# Substitutions at the interface of a minibinder and a chagasin domain

The surface covered by this binder combines a short helical turn, neighboring strands and several proline-containing loops. It offers aromatic rings to pack against, backbone groups for hydrogen bonding and a few charged side chains. It belongs to the target, a proteinase inhibitor I42 chagasin domain-containing protein from Betaproteobacteria.

Target sequence: MSPSRALAVALTALAVAACSSNPAADPWNRAPIVRNTDASIEGRSETVKRGDTLAVHLESNPSTGYRWELTRLAGAAVAQIGIPDYQPETAAGVPRIGAPGHTTFRFRAMQPGTSSIELALRRPWETGVAPAKTVRFEISVP

Starting 70-residue minibinder: DDYYRRYWRYFFRGLIEQLRELRRRARRGEDPEELRREFRRVLDDFLAARRYFTPEEIREFRREQRRVFR

At the outset, the binder's first helix lays Tyr3, Tyr4, Tyr7, Trp8, Tyr10 and Phe11 across a target patch that includes Pro62, Arg67, Tyr86 and Trp125. From the second helix, Ala48 and Ala49 touch target Trp125, and Asp45 forms a salt bridge with target Arg123. All structures and binding outcomes here are computational estimates, and none has been measured.

## Design 1: Asp2Trp

With Asp2Trp, the predicted interaction is undisturbed. Binder Asp2, in the loop before the first helix, only grazes target Ile83. Tryptophan grazes target Ile83 and Tyr86, apparently burying too little of its ring to matter. The starting sequence remains the working design.

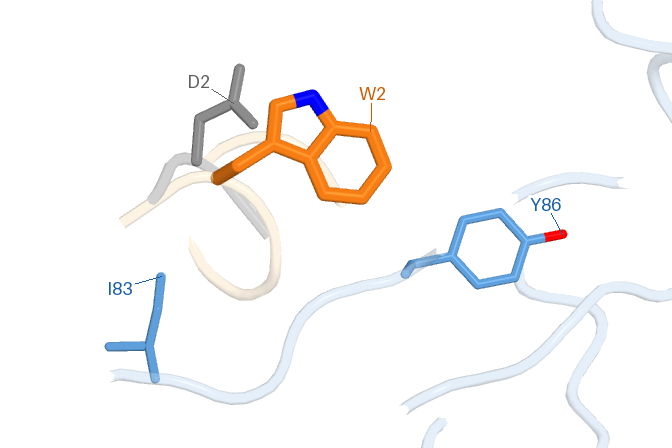
Asp2Trp is shown with the old side chain gray, the new one orange and target Ile83 and Tyr86 blue. Dashes in these pictures mark polar contacts in a single prediction; the text goes by what most predictions agree on, which may be fewer bonds.

## Design 2: Tyr7Met

The substitution modeled here is Tyr7Met, and it appears to enhance binding greatly. In the first helix, Tyr7 lies against target Pro62, Gly65, Tyr66, Arg67 and Pro124 and hydrogen-bonds to the Gly65 backbone. Methionine retains only Pro62 and Arg67 but reaches target Tyr86, whose backbone gains a hydrogen bond from binder Arg6. A slimmer, flexible side chain may let the helix settle better, outweighing the lost contacts. Met7 is carried forward.

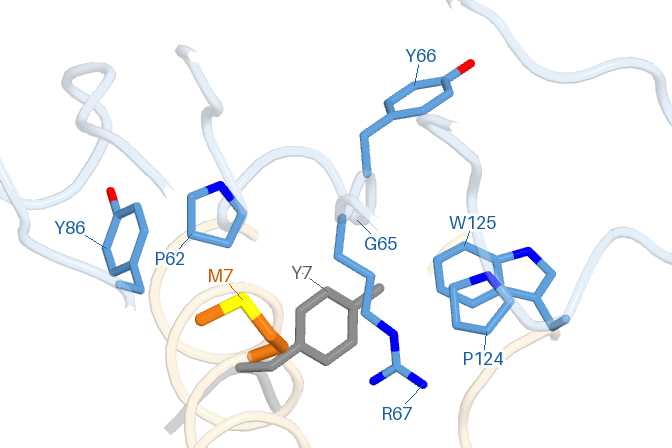
Tyr7Met is shown among target Pro62, Gly65, Arg67 and Tyr86.

## Design 3: Asp2Pro + Arg13Val + Asp45Glu + Ala49Val

The binding prediction for Asp2Pro + Arg13Val + Asp45Glu + Ala49Val is a large loss. Pro2 and Val13 make closer contact with target Ile83 and Ile97, respectively, while Glu45 keeps the salt bridge to target Arg123 and Val49 stays against target Trp125. Elsewhere, binder Tyr3 loses target Tyr86, and binder Ala48 loses Trp125. Branched valine might push the second helix outward, but no single substitution can be blamed. None is kept.

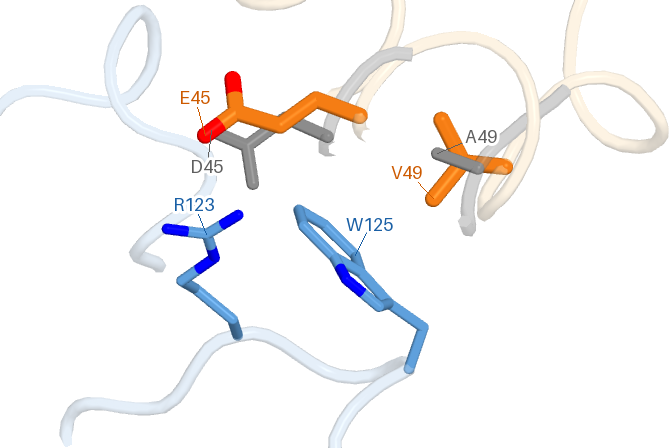
Asp45Glu + Ala49Val is shown beside target Arg123 and Trp125.

## Design 4: Trp8Ser + Tyr52Glu

When Trp8Ser + Tyr52Glu is introduced into the working design, predicted binding improves. Position 8 trades packing against target Pro124 and Trp125 for a hydrogen bond to target Arg67. In the second helix, where Tyr52 has no stable contact, Glu52 forms a salt bridge with that arginine and rests against Trp125.

Giving the exposed positive charge polar partners plausibly offsets the lost packing, which includes that of binder Tyr3 with target Tyr86 and binder Ala48 with Trp125. Both substitutions are carried forward.

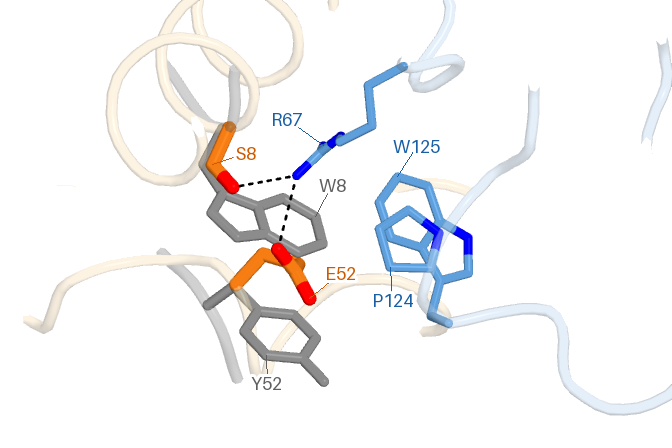
Trp8Ser + Tyr52Glu is shown with target Arg67, Pro124 and Trp125.

## Design 5: Phe11Tyr + Gly14Asn + Gln18Arg + Glu33Arg

Within the binder, Phe11Tyr + Gly14Asn + Gln18Arg + Glu33Arg increases predicted affinity. Tyr11 covers target Thr64, Gly65 and Trp125, as phenylalanine does. Unlike glycine, Asn14 reaches target Ser63 and hydrogen-bonds to its backbone. Positions 18 and 33 have no lasting target contact before or after.

Binder Tyr3 also regains target Tyr86, while binder Asp45 loses its salt bridge. The new hydrogen bond is an attractive explanation, but its effect is not isolated. All four substitutions enter the working design.

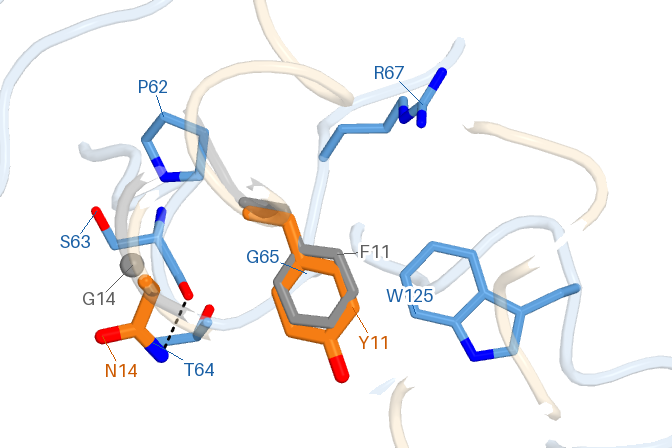
Phe11Tyr + Gly14Asn is shown against target Ser63, Thr64, Gly65 and Trp125.

## Design 6: Tyr3Ile + Met7Tyr

Due to Tyr3Ile + Met7Tyr, the modeled interaction is severely undermined. Tyr3 hydrogen-bonds to the backbone of target Trp68 and contacts target Pro84, Tyr86 and Thr103. Isoleucine exchanges Thr103 for target Asp85 and, lacking a hydroxyl, loses the bond. Tyr7 touches the same residues as methionine, although design 2 suggests that it fits less well. Either substitution could contribute, and both are discarded.

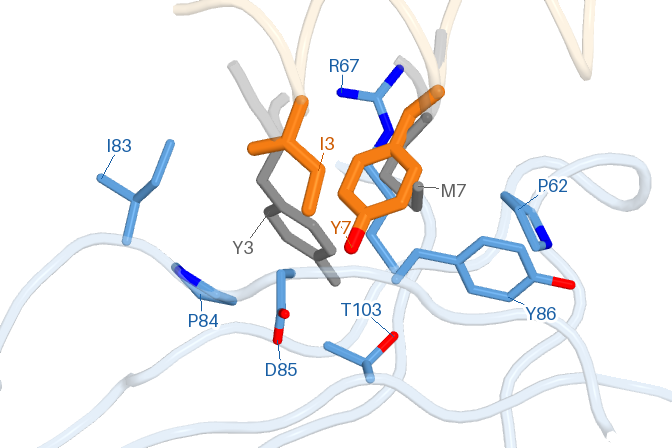
Tyr3Ile + Met7Tyr is shown with target Pro62, Arg67, Pro84 and Tyr86.

## Design 7: Tyr4Glu + Met7Asp + Tyr11Leu + Glu52Trp

What is modeled here is Tyr4Glu + Met7Asp + Tyr11Leu + Glu52Trp, and it appears to leave binding about the same. The binder, however, adopts a different pose, with these positions leaving the patch around target Arg67 and Trp125. Asp7 pairs with target Arg108, Leu11 meets target Ala79 and Met110, and Trp52 lies against target Trp28 and Met110. Glu4 sits near the like charge of target Asp26.

Because this is another interface, the result does not show that the original site tolerates these residues. The working design is unchanged.

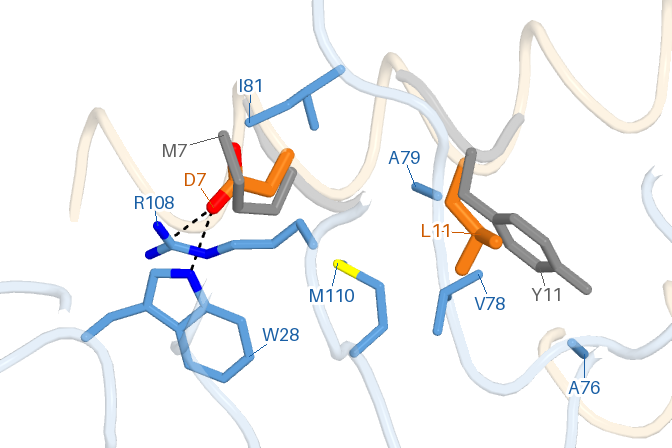
Met7Asp + Tyr11Leu is shown near target Trp28, Arg108 and Met110, with the old binder superimposed on the new pose.

## Design 8: Tyr10Met + Ala49Ile

For Tyr10Met + Ala49Ile, the binding prediction is a large loss. The pose again changes. Position 10 leaves target Pro62 and Tyr86 for target Leu70, Thr71 and Arg72, while position 49 leaves target Trp125 and merely brushes target Ile83. Both replacements are hydrophobic, which suggests that the original fit also depends on shape. Neither is retained.

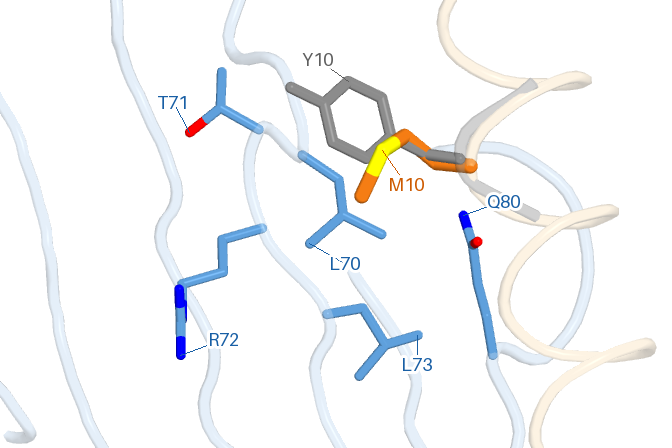
Tyr10Met is shown near target Leu70, Thr71 and Arg72, with the old binder superimposed on the new pose.

## Design 9: Asp2Tyr + Arg6Gly + Tyr11Phe + Glu52Tyr

When the working design receives Asp2Tyr + Arg6Gly + Tyr11Phe + Glu52Tyr, predicted binding declines. Positions 2 and 11 keep their contacts, but Gly6 forfeits arginine's salt bridge to target Asp85 and its hydrogen bond to the target Tyr86 backbone. Tyr52 gives up the salt bridge to target Arg67 and bonds instead to the target Pro124 backbone.

Binder Ser8 also loses its bond to Arg67, although binder Tyr4 now leans against that residue. The lost polar pairings probably explain the decline, and the set is dropped.

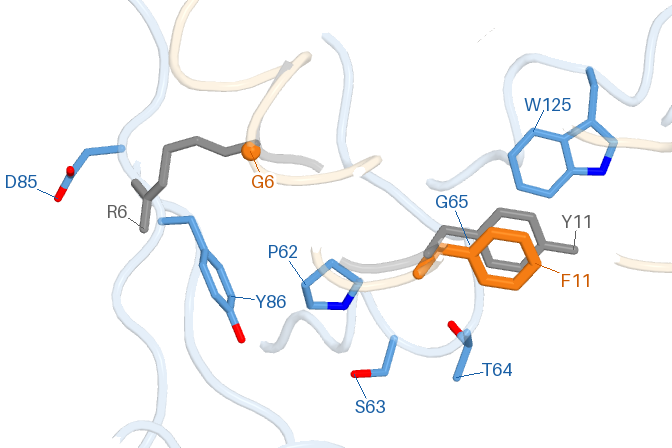
Arg6Gly + Tyr11Phe is shown with target Gly65, Asp85, Tyr86 and Trp125.

## Design 10: Ala49Asp

Within the binder, Ala49Asp sharply decreases predicted affinity. Alanine's methyl group rests against target Trp125, whereas the aspartate variant cannot be placed reliably on the target. A likely reason is the cost of stripping water from a carboxylate beside an indole ring. Ala49 stays.

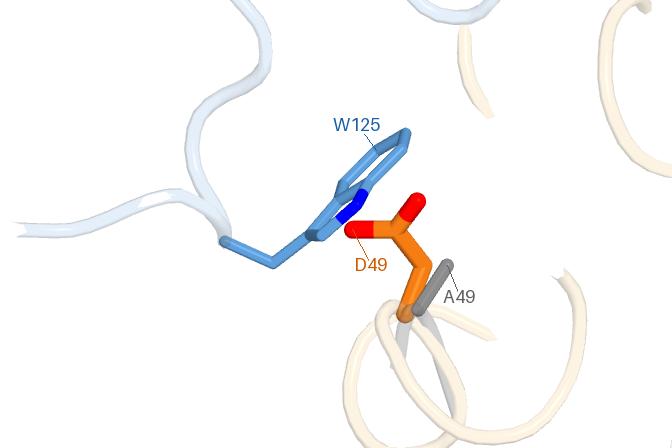
Ala49Asp is shown beside target Trp125, with the variant superimposed on the earlier pose.

## Design 11: Arg6Met + Glu52Asp

Due to Arg6Met + Glu52Asp, the predicted interaction is greatly weakened. No dependable pose emerges, so the explanation must be inferred from the old contacts. Neutral methionine cannot replace the salt bridge to target Asp85, and aspartate, one methylene shorter than glutamate, may fall short of target Arg67 and Trp125. Neither is adopted.

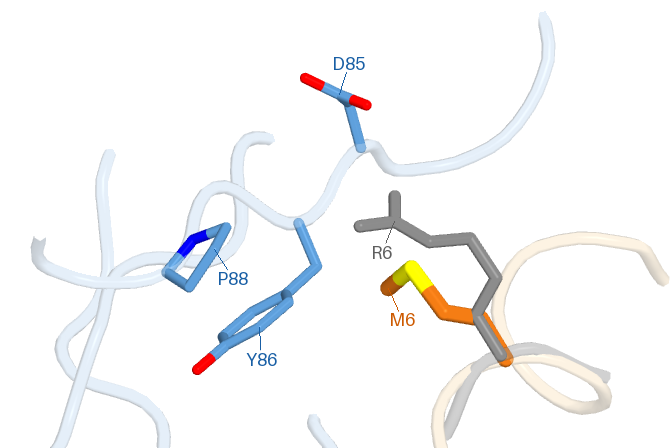
Arg6Met is shown near target Asp85, Tyr86 and Pro88, with the variant superimposed on the earlier pose.

## Design 12: Tyr10Arg

The model here carries Tyr10Arg, which appears to impair binding severely. Tyr10 lies against target Pro62 and Tyr86, whereas the variant has no well-defined placement. Proline and tyrosine rings are good partners for a flat aromatic face, which a flexible, charged arginine probably cannot replace. Tyr10 is retained.

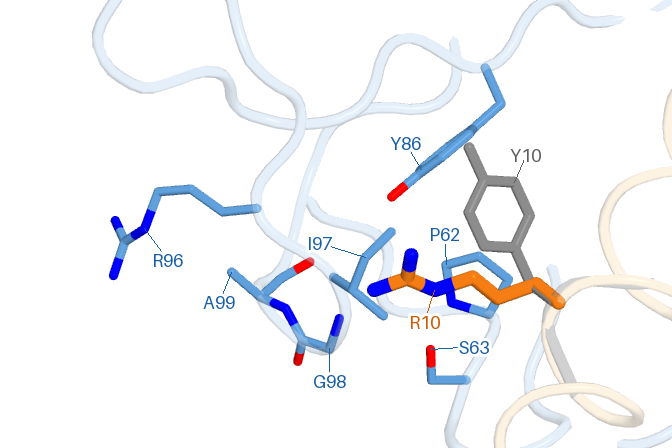
Tyr10Arg is shown near target Pro62 and Tyr86, with the variant superimposed on the earlier pose.

## Design 13: Tyr11Met

The computed effect of Tyr11Met on binding is a large loss. Methionine still touches target Gly65 and Trp125 but exchanges target Thr64 for Ser63. So small a shift does not by itself explain the result, although a broad ring may cover this backbone-rich turn better than a narrow chain. Tyr11 stays.

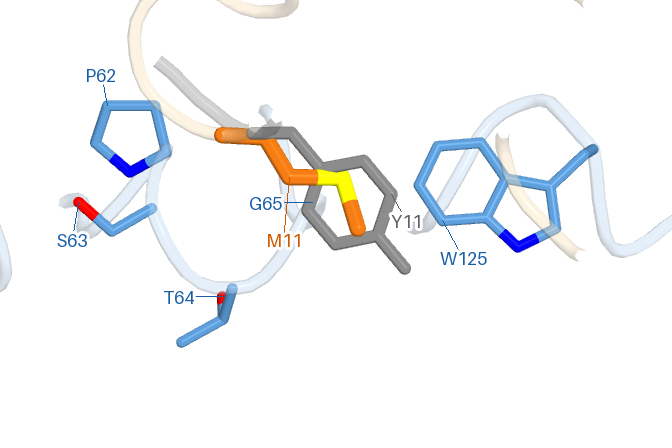
Tyr11Met is shown against target Ser63, Thr64, Gly65 and Trp125.

## Design 14: Tyr3Ile + Met7Asp + Ser8Tyr + Ala49Glu

When Tyr3Ile + Met7Asp + Ser8Tyr + Ala49Glu is introduced, predicted binding falls steeply. The binder's placement becomes uncertain. The substitutions remove the side chains that hydrogen-bond to target Trp68 and Arg67, and they put charges where nonpolar groups meet target Pro62, Tyr86 and Trp125. Any of these could contribute, and all are discarded.

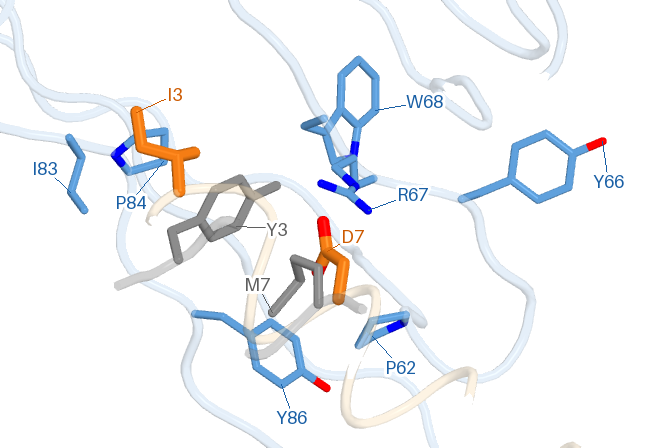
Tyr3Ile + Met7Asp is shown near target Pro62, Trp68 and Tyr86, with the variant superimposed on the earlier pose.

## Design 15: Ala49Ser

In the binder's second helix, Ala49Ser greatly decreases expected affinity. The pose changes, and position 49 leaves target Trp125 for a glancing contact with target Gly82. Serine is only slightly larger than alanine, so this result and design 10 together suggest that polarity is unwelcome here, with or without a charge. Alanine is kept.

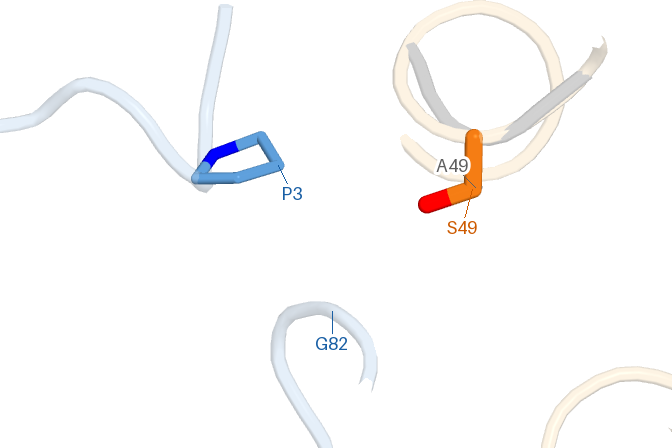
Ala49Ser is shown near target Pro3 and Gly82, with the old binder superimposed on the new pose.

## Design 16: Ala48Pro

With Ala48Pro, the modeled interaction is essentially undisturbed. Alanine and proline both only skim target Trp125. Proline often disrupts helices, but this peripheral position in the second helix seems to accommodate it. The working design keeps Ala48.

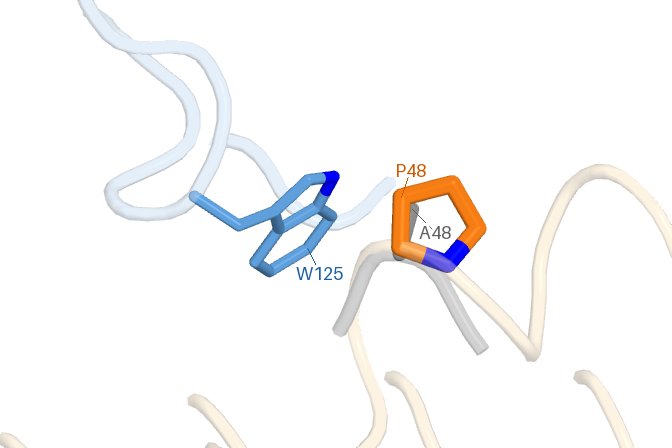
Ala48Pro is shown beside target Trp125.

## Design 17: Tyr3Met + Tyr11Leu

The pair modeled here is Tyr3Met + Tyr11Leu, and it appears to impair binding greatly. Like isoleucine, Met3 lies along target Pro84, Asp85 and Tyr86 but loses target Thr103 and the hydrogen bond to target Trp68. Leu11 retains target Gly65 and Trp125 but, like methionine, loses Thr64. Nonpolar bulk seems insufficient to replace these tyrosines, although their separate contributions are unresolved. Neither substitution is kept.

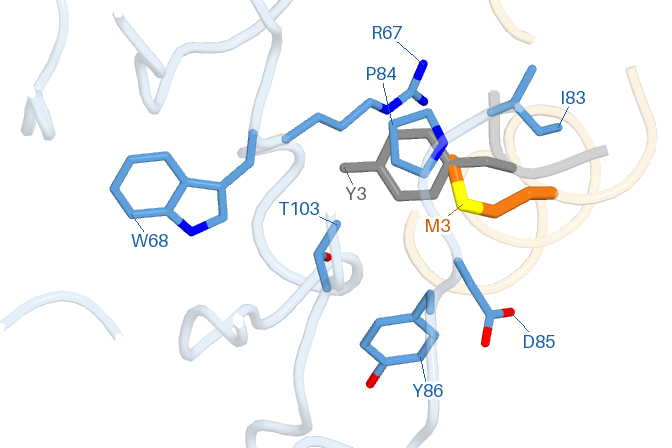
Tyr3Met is shown among target Trp68, Pro84, Asp85, Tyr86 and Thr103.

## The resulting binder and the target's preferences

The best overall is design 5, which carries Tyr7Met + Trp8Ser + Phe11Tyr + Gly14Asn + Gln18Arg + Glu33Arg + Tyr52Glu. Its interface is modeled with confidence, and it is predicted to bind far better than the starting sequence.

Final sequence: DDYYRRMSRYYFRNLIERLRELRRRARRGEDPRELRREFRRVLDDFLAARREFTPEEIREFRREQRRVFR

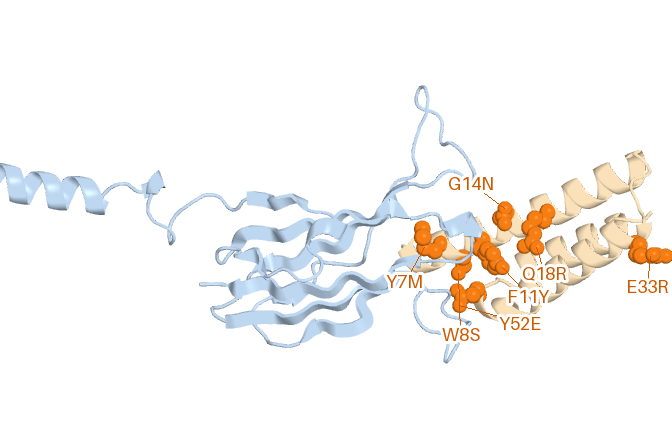
The final complex is shown with the target pale blue, the binder pale orange and side chains that differ from the start as orange spheres.

Along the binder's first helix, the predictions favor tyrosine at position 3 to reach the target Trp68 backbone, flexible methionine at 7, and aromatic rings at 10 and 11 to cover target Pro62, Tyr86, Gly65 and Trp125. In the second helix, they favor small, nonpolar Ala49 against target Trp125.

Around this core, they favor matched polar partners: binder Arg6 for target Asp85, binder Ser8 and Glu52 for target Arg67, and binder Asn14 for the target Ser63 backbone. The evidence for these pairings comes only from combined substitutions. Binder positions 2 and 48 appear more permissive. To preserve predicted binding at this site, avoid replacing the interface tyrosines with nonaromatic residues, breaking the salt bridges to target Asp85 and Arg67, or placing a polar, and probably a bulkier, side chain at binder position 49.